Designing a minibinder against a bacterial DUF5615 protein

The target is a bacterial DUF5615 domain-containing protein, and the sequence used here may be one domain of it: MKFLVDVGVGKKVETWLKENGFDVLSVRDIDSRAKDSQILRWAVDQQRIMITMDKDFGELVYNTGMHHAGVLILRLEDADSDTKVEVTKKILTEYHDRIESHFCVFQGGRLRIRG

Its binding site spans a helix and several strands. The starting design against that site is a 94-residue minibinder: MPKGLRRRDRRLIRRQKREIKRDLRALLEEAEGFTSEDDDLAWEKLWQIIRYNFNKYKPKLSSPEAVDEAVKVLFEEGWKFWDAYDELMRRKRQ

Predicted structure:
């Protein structure tokens, strides 16, 4: 499983993914000022699951109709880095075979999967 | 609302906003009778409402920029609904 991690998700999540054997690319390491459309293109071109805190990716994915490798939006209010790691771990432990190629939203302690 | 949108497009987008707000308010009222078993249904109904409103207004808009704004408005209202839905369901678990 390959990931592209948006800036707002944070380095602790990136580190946890790498330590657990995943192929991780950080938006911060490429261009921290990249526009959302460019970030989505990178994820699609490299067949990476996009992880972001930015709900605006929802409208972008819907509007462009791109055939993505998966988009995971973490809607977490006031979450610290440890919480973000635990959420990511929970999602991958419980749903790892259902997130590829799907639009997913984690909110209210639950993962919602479209399509 | 982006600068440079035509006046007609702005009026259409504002009308779309009023209509999706009405549709989502009705769904939230229906959800007062929902249990946790209905979460998948609520999720599906949200997307149906977004799709309906988008398809209704997209052909009337005169530019890609207007379409982008219309989609942004639909998603803004959709996220507000989902936040309210989560709060409603959280209160039922007390």
């Amino acid at each position: 499983m390959k990931f592209l991690v948006d800036v707002g998700v944070g380095k602790k999540v990136e580190t946890w993914l790498k330590e657990n054997g995943f192929d991780v690319l950080s938006v911060r390491d490429i261009d921290s000022r990249a526009k959302d459309s460019q970030i989505l293109r990178w994820a699609v071109d490299q067949q990476r699951i996009m992880i972001t805190m930015d709900k605006d990716f929802g409208e972008l994915v819907y509007n462009t109709g791109m055939h993505h490798a998966g988009v995971l939006i973490l809607r977490l209010e006031d979450a610290d880095s440890d919480t973000k790691v635990e959420v990511t771990k929970k999602i991958l432990t419980e749903y790892h075979d259902r997130i590829e190629s799907h639009f997913c939203v984690f909110q209210g302690g639950r993962l919602r999967i479209r399509g | 609302m982006p600068k440079g949108l035509r006046r007609r497009d702005r009026r259409l987008i504002r009308r779309q906003k009023r209509e999706i707000k009405r549709d989502l308010r009705a769904l939230l009222e229906e959800a007062e009778g929902f249990t946790s078993e209905d979460d998948d249904l609520a999720w599906e109904k949200l997307w149906q409402i977004i799709r309906y409103n988008f398809n209704k207004y997209k052909p009337k808009l005169s530019s890609p920029e207007a379409v982008d704004e219309a989609v942004k408005v639909l998603f803004e209202e959709g996220w507000k609904f989902w936040d309210a839905y989560d709060e409603l369901m959280r209160r039922k678990r007390q």

The target's helix presents Lys55, Gly58, Glu59, Tyr62 and Asn63. Its strands and loops add Phe103, Val105, Gln107 and arginines at 75, 110, 112 and 114. The binder faces them with its second and third helices.

Every structure here is predicted, and every binding outcome is inferred from those predictions rather than measured. Each candidate is made from, and compared with, the best design so far, called the parent sequence.

What happens when the binder's third helix takes Phe75 to Glu and Trp79 to Leu? Predicted affinity decreases sharply. In the parent sequence, Phe75 lies against the target's Gly58, Glu59 and Tyr62, and Trp79 against its Lys55, Arg75 and Val105. The candidate has no reliable placement. Losing both rings is a likely cause, though the mutations cannot be judged separately.

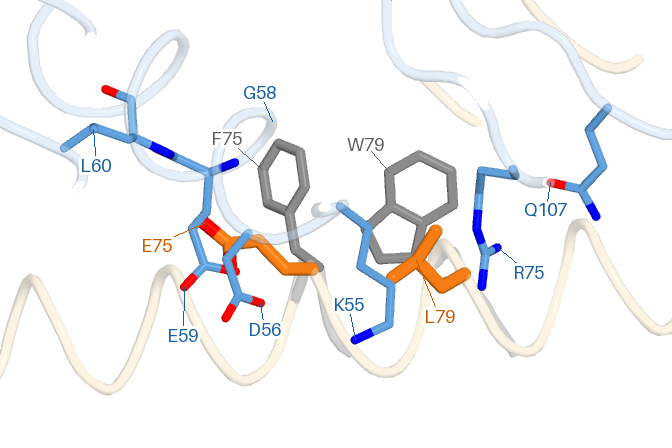
Phe75 to Glu and Trp79 to Leu are overlaid on the parent's pose, with old side chains gray, new ones orange and target residues, including Lys55, Glu59 and Arg75, blue. Throughout, dashed lines are the polar contacts of just the one model drawn; the text goes by what most predictions agree on, which may be fewer bonds.

How about Val71 to Asn together with Trp79 to Tyr? This pair comes out far behind in the prediction. Val71 normally rests against the target's Glu59 and Asn63. With a polar side chain there and a smaller ring at 79, the model cannot settle on a binding mode, perhaps because too much nonpolar contact is gone.

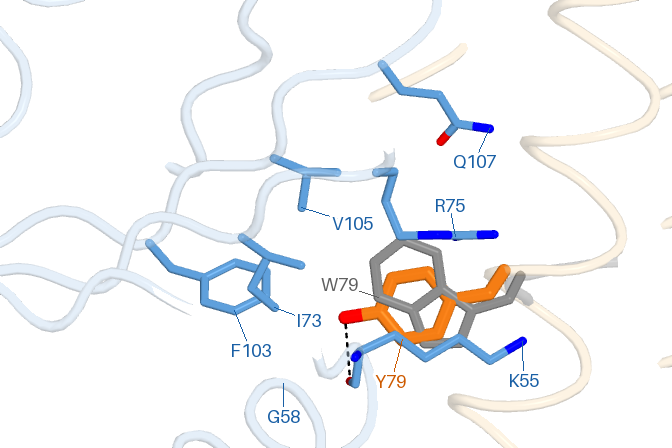
Trp79 to Tyr is shown among the target's Lys55, Ile73, Arg75 and Val105.

And Trp79 to Tyr alone? It is predicted to bind worse, though less severely than the pair, which suggests that Val71 to Asn adds its own cost. The placement is again uncertain. Tyrosine is aromatic, but probably covers less of the target's Val105 and the hydrocarbon stems of its Lys55 and Arg75.

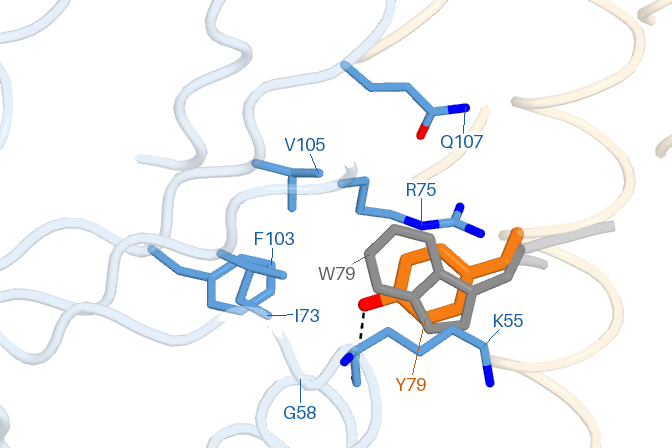
The lone Trp79 to Tyr mutation appears with the target's Lys55, Arg75, Phe103 and Val105.

What do Asp39 to Val, in the second helix, and Asp83 to Glu, in the third, do together? They are computed to be strongly unfavorable. Asp39 forms salt bridges with the target's Arg110 and Arg112, while Asp83 pairs with its Arg75 and hydrogen-bonds to its Gln107. Valine removes a charge and glutamate moves one outward. Either could explain why no dependable complex emerges.

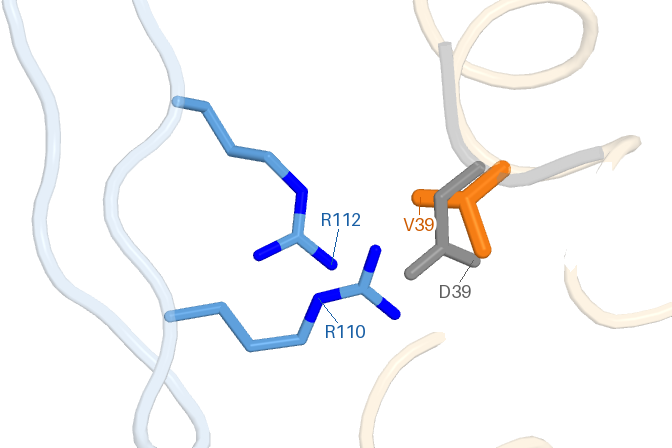
Asp39 to Val is laid onto the parent's pose beside the target's Arg110 and Arg112.

Does Trp79 to Asp suit a spot flanked by positive charges? By the model, this candidate is much less likely to bind. Aspartate could in principle pair with the target's Lys55 or Arg75, but no convincing arrangement appears. The patch seems to need tryptophan's broad surface more than an opposite charge.

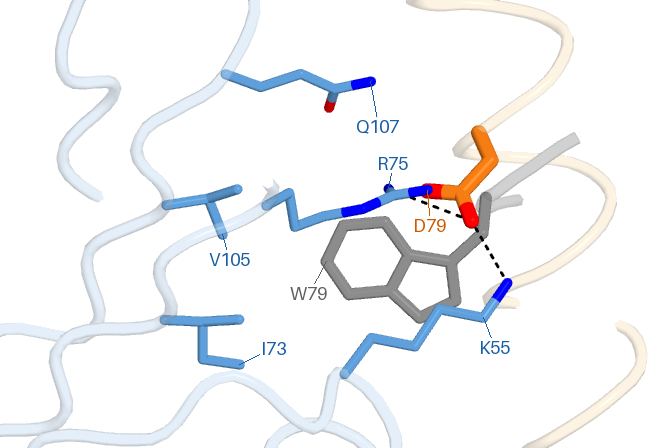
Trp79 to Asp is drawn with the target's Lys55, Arg75 and Val105.

What about Asp83 to Tyr? Predicted affinity decreases steeply. Tyrosine cannot reproduce the salt bridge to the target's Arg75, and its bulk may disturb the hydrogen bond to the target's Gln107. The binder's position becomes too uncertain to read new contacts.

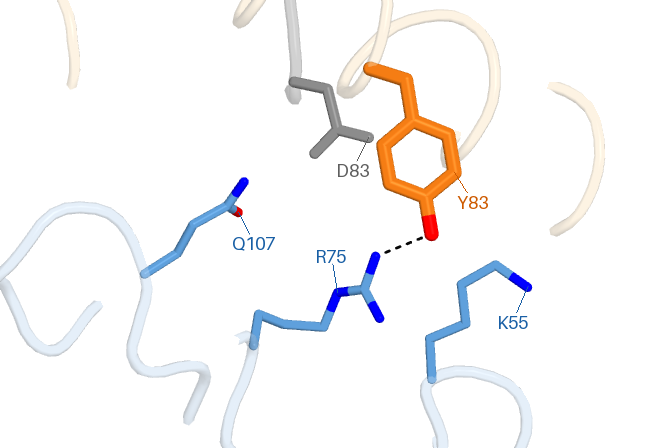
Asp83 to Tyr is shown near the target's Lys55, Arg75 and Gln107.

How does Phe75 to Trp fare? It comes out behind in the prediction. Phenylalanine fits against the target helix at Gly58, where the absence of a side chain lets a ring approach closely. Tryptophan may be too large for that space, although the model offers no trustworthy geometry to confirm it.

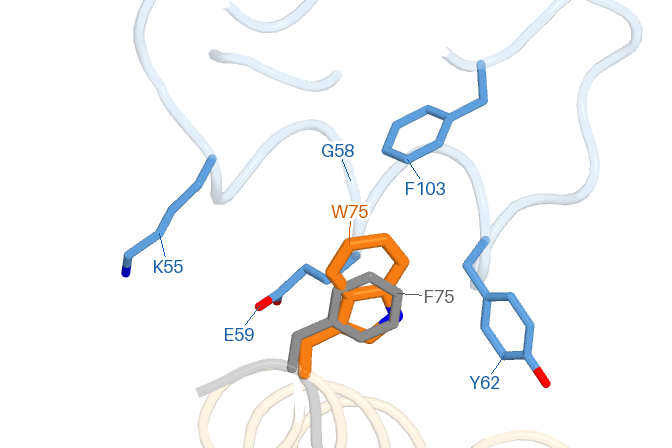
Phe75 to Trp appears alongside the target's Gly58, Glu59 and Tyr62.

What if Arg51 to Asp reverses a charge on the binder's second helix? Predicted affinity increases greatly. Arg51 sits close to the target's Arg114, positive against positive, whereas Asp51 forms a salt bridge with it and a hydrogen bond to the target's Tyr62. Nearby, the binder's Trp43 gains contact with the target's Ile113, including a backbone hydrogen bond, and the binder's Trp47 reaches Tyr62. Turning repulsion into attraction apparently helps the helix settle. This candidate becomes the parent sequence.

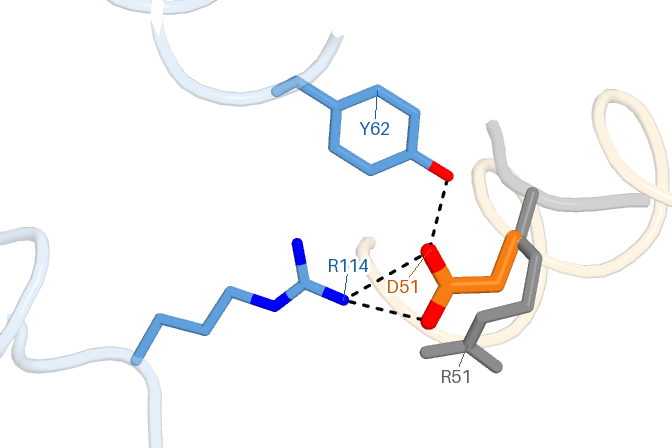
Arg51 to Asp is shown with the target's Tyr62 and Arg114.

Where do Phe54 to Trp and Asp68 to Leu take the design? It is predicted to bind far worse. Phe54 leans on the target's Tyr62, and Asp68 hydrogen-bonds to its Asn63. A leucine side chain cannot make that bond, and tryptophan may crowd the tyrosine, but with both changed and no clear placement, the cause stays open.

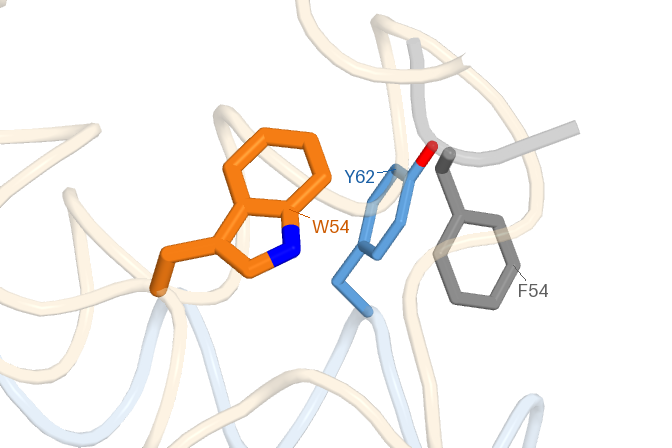
Phe54 to Trp is superimposed on the parent's pose next to the target's Tyr62.

What does Trp79 to Gln do, now that Asp51 is present? The mutation is computed to be unfavorable. Glutamine hydrogen-bonds to the target's Arg75 and Gln107, but gives up the ring's packing. The binder's Asp83 also loses its salt bridge to Arg75, and its Asp39 sits less snugly against the target's Arg112. The new polar contacts apparently do not repay those losses.

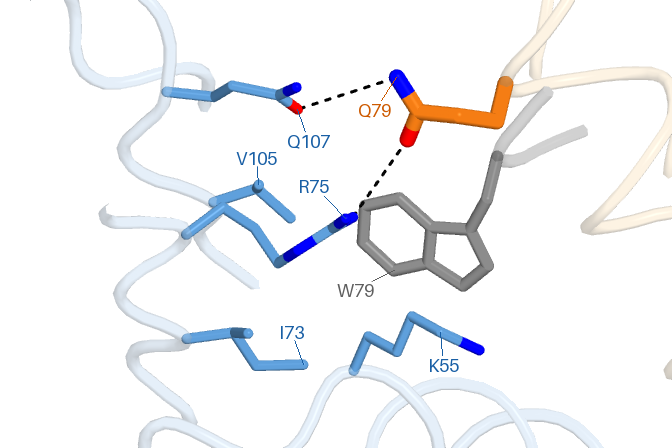
Trp79 to Gln is drawn among the target's Lys55, Arg75, Val105 and Gln107.

Does trimming Phe54 to Ala matter? Predicted affinity stays about the same. Alanine still touches the target's Tyr62, so the full ring seems dispensable here. The parent sequence keeps Phe54.

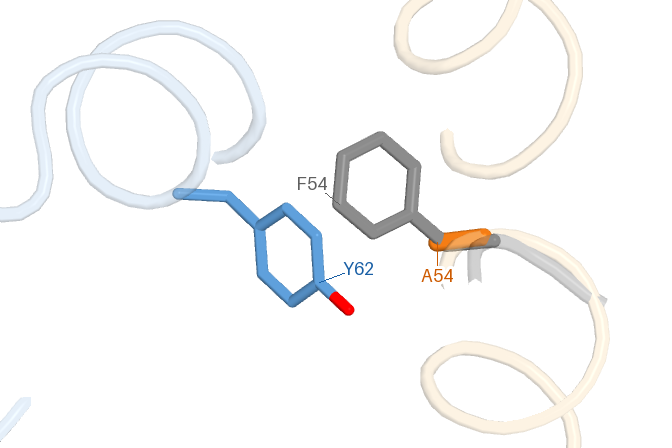
Phe54 to Ala appears beside the target's Tyr62.

How do Asp68 to Thr and Trp82 to Leu, both in the third helix, work out? The candidate comes out ahead in the prediction. Thr68 keeps the hydrogen bond to the target's Asn63, and Leu82 contacts the target's Gln107 as well as the Arg112 that Trp82 touches. Arg112 also switches its salt bridge from the binder's Asp39 to the binder's Asp86. The smaller leucine may allow that rearrangement, but neither mutation can be credited alone. Both are carried into the parent sequence.

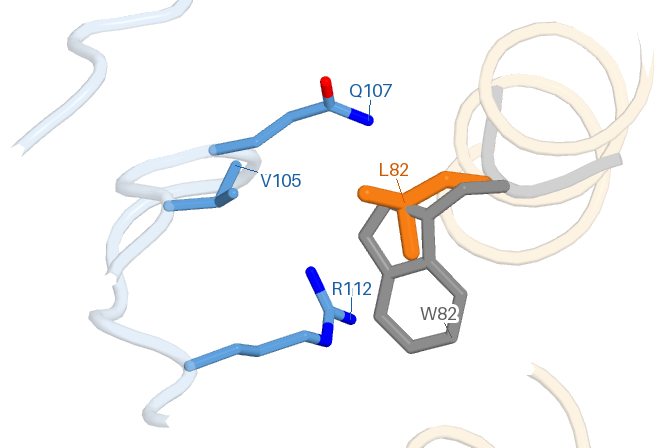
Trp82 to Leu is shown with the target's Val105, Gln107 and Arg112.

What follows from Phe54 to Pro with Thr68 to His? The model makes this candidate less likely to bind. His68 retains the hydrogen bond to the target's Asn63, while Pro54 only grazes its Tyr62. The binder's Asp39 regains its bridge to the target's Arg112. Proline's tendency to disrupt helices is a plausible cause, though histidine may contribute.

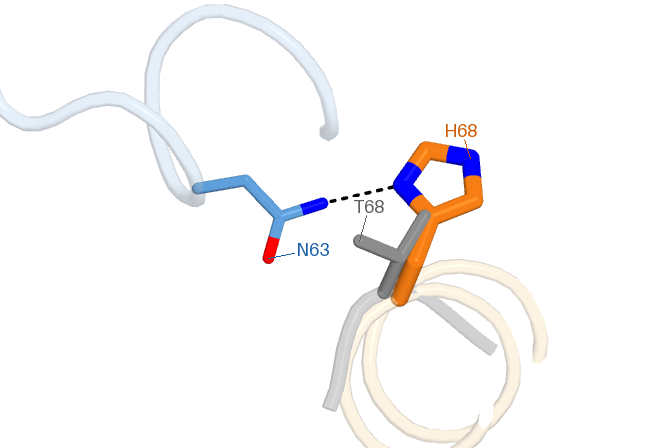
Thr68 to His is drawn next to the target's Asn63.

And Phe54 to His? It comes out about level in the prediction. Histidine takes over the contact with the target's Tyr62. Elsewhere, the binder's Asp39 pairs with the target's Arg112, and the binder's Lys72 leaves the target's Glu59. Position 54 again looks fairly tolerant, and the parent sequence stands.

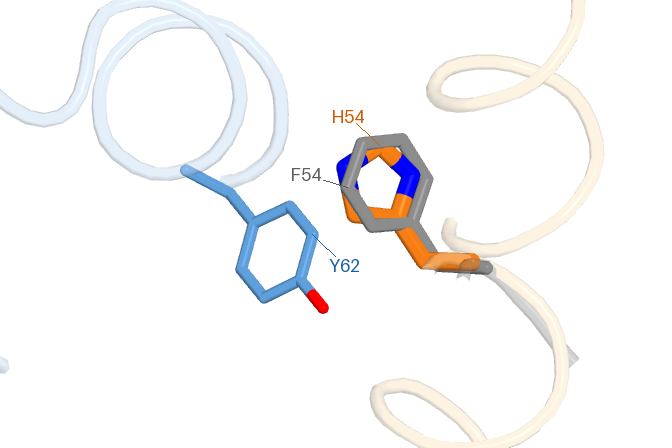
Phe54 to His is shown against the target's Tyr62.

What is the effect of Glu77 to Gln in the third helix? It is computed to be roughly neutral and is not kept. Neither side chain makes lasting contact with the target, which probably explains why removing the charge matters so little.

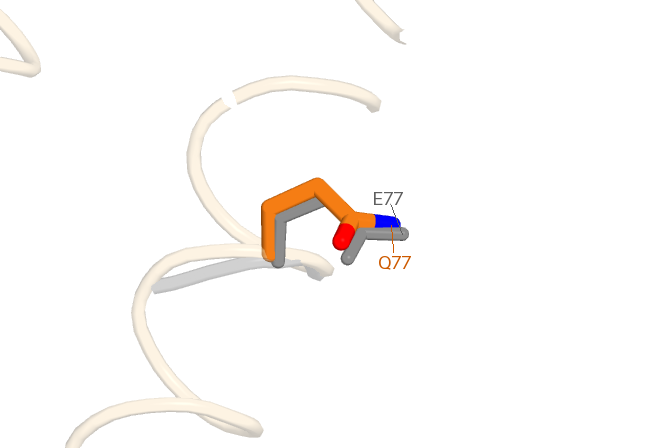
Glu77 to Gln is shown with no target residue near enough to draw.

How does Asp51 to Tyr compare? It is predicted to bind worse. The salt bridge to the target's Arg114 and the hydrogen bond to its Tyr62 disappear, and the new ring merely brushes Tyr62. The binder's Ile50 and Lys72 lose their respective contacts with the target's Tyr62 and Glu59, although Asp39 regains the target's Arg112. This supports the idea that position 51 benefits from a negative charge.

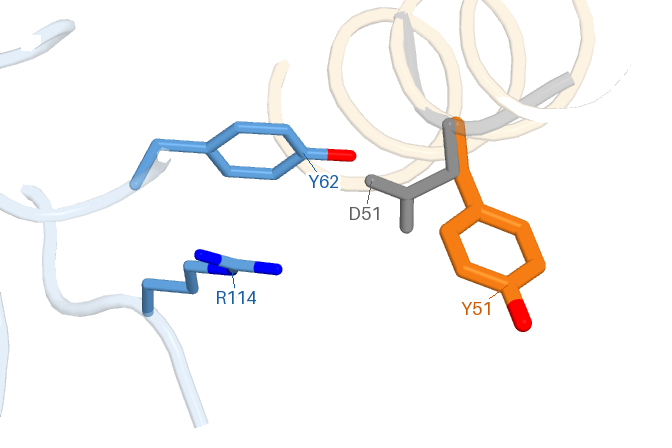
Asp51 to Tyr appears with the target's Tyr62 and Arg114.

Does Thr68 to Ser make a difference? The candidate is predicted to bind about as well, and Thr68 stays. Serine drops the hydrogen bond to the target's Asn63 and hardly reaches it, while the binder's Asp39 again pairs with the target's Arg112. That hydrogen bond may be a minor contributor, or the salt bridge may offset its loss.

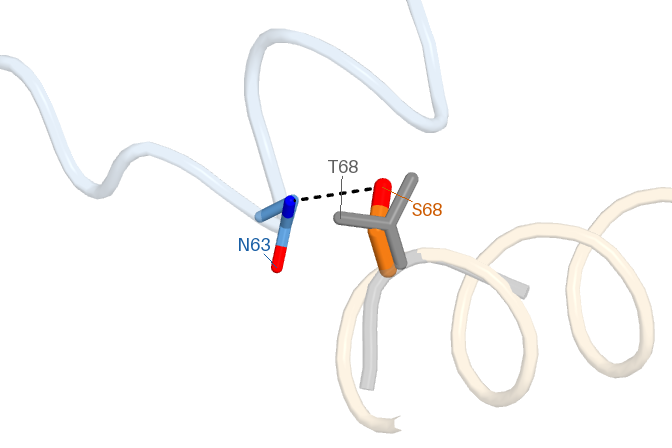
Thr68 to Ser is drawn beside the target's Asn63.

The best design overall carries Arg51 to Asp, Asp68 to Thr and Trp82 to Leu. It has a confidently modelled interface and is predicted to bind far better than the start. Its sequence is: MPKGLRRRDRRLIRRQKREIKRDLRALLEEAEGFTSEDDDLAWEKLWQIIDYNFNKYKPKLSSPEAVTEAVKVLFEEGWKFLDAYDELMRRKRQ

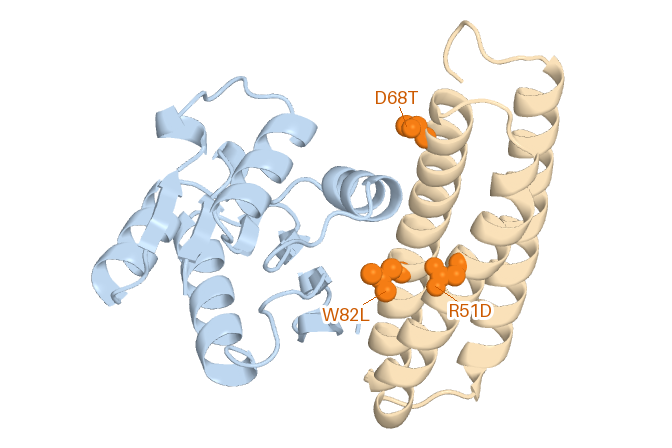
The whole complex shows the target in pale blue and the binder in pale orange, with Asp51, Thr68 and Leu82 as orange spheres.

Against this target, the predictions favor an aromatic core with acidic residues around it. The binder's Phe75 suits the target helix at Gly58, and its Trp79, covering the target's Lys55, Ile73, Arg75 and Val105, comes out ahead of every replacement tried. Val71 seems best kept nonpolar. The binder's Trp43 and Trp47 extend the interface across the strands, though neither is varied here.

The target's arginines call for negative partners, most clearly Asp51 facing Arg114 and Asp83 facing Arg75, with Asp39 and Asp86 meeting Arg110 and Arg112. Leucine at binder position 82 is favored together with threonine at 68, where serine does about as well, and position 54 accepts phenylalanine, histidine or alanine. The predictions argue against a positive charge at 51, tyrosine in place of Asp51 or Asp83, a larger ring at 75, a smaller side chain at 79 and, less certainly, proline within the second helix.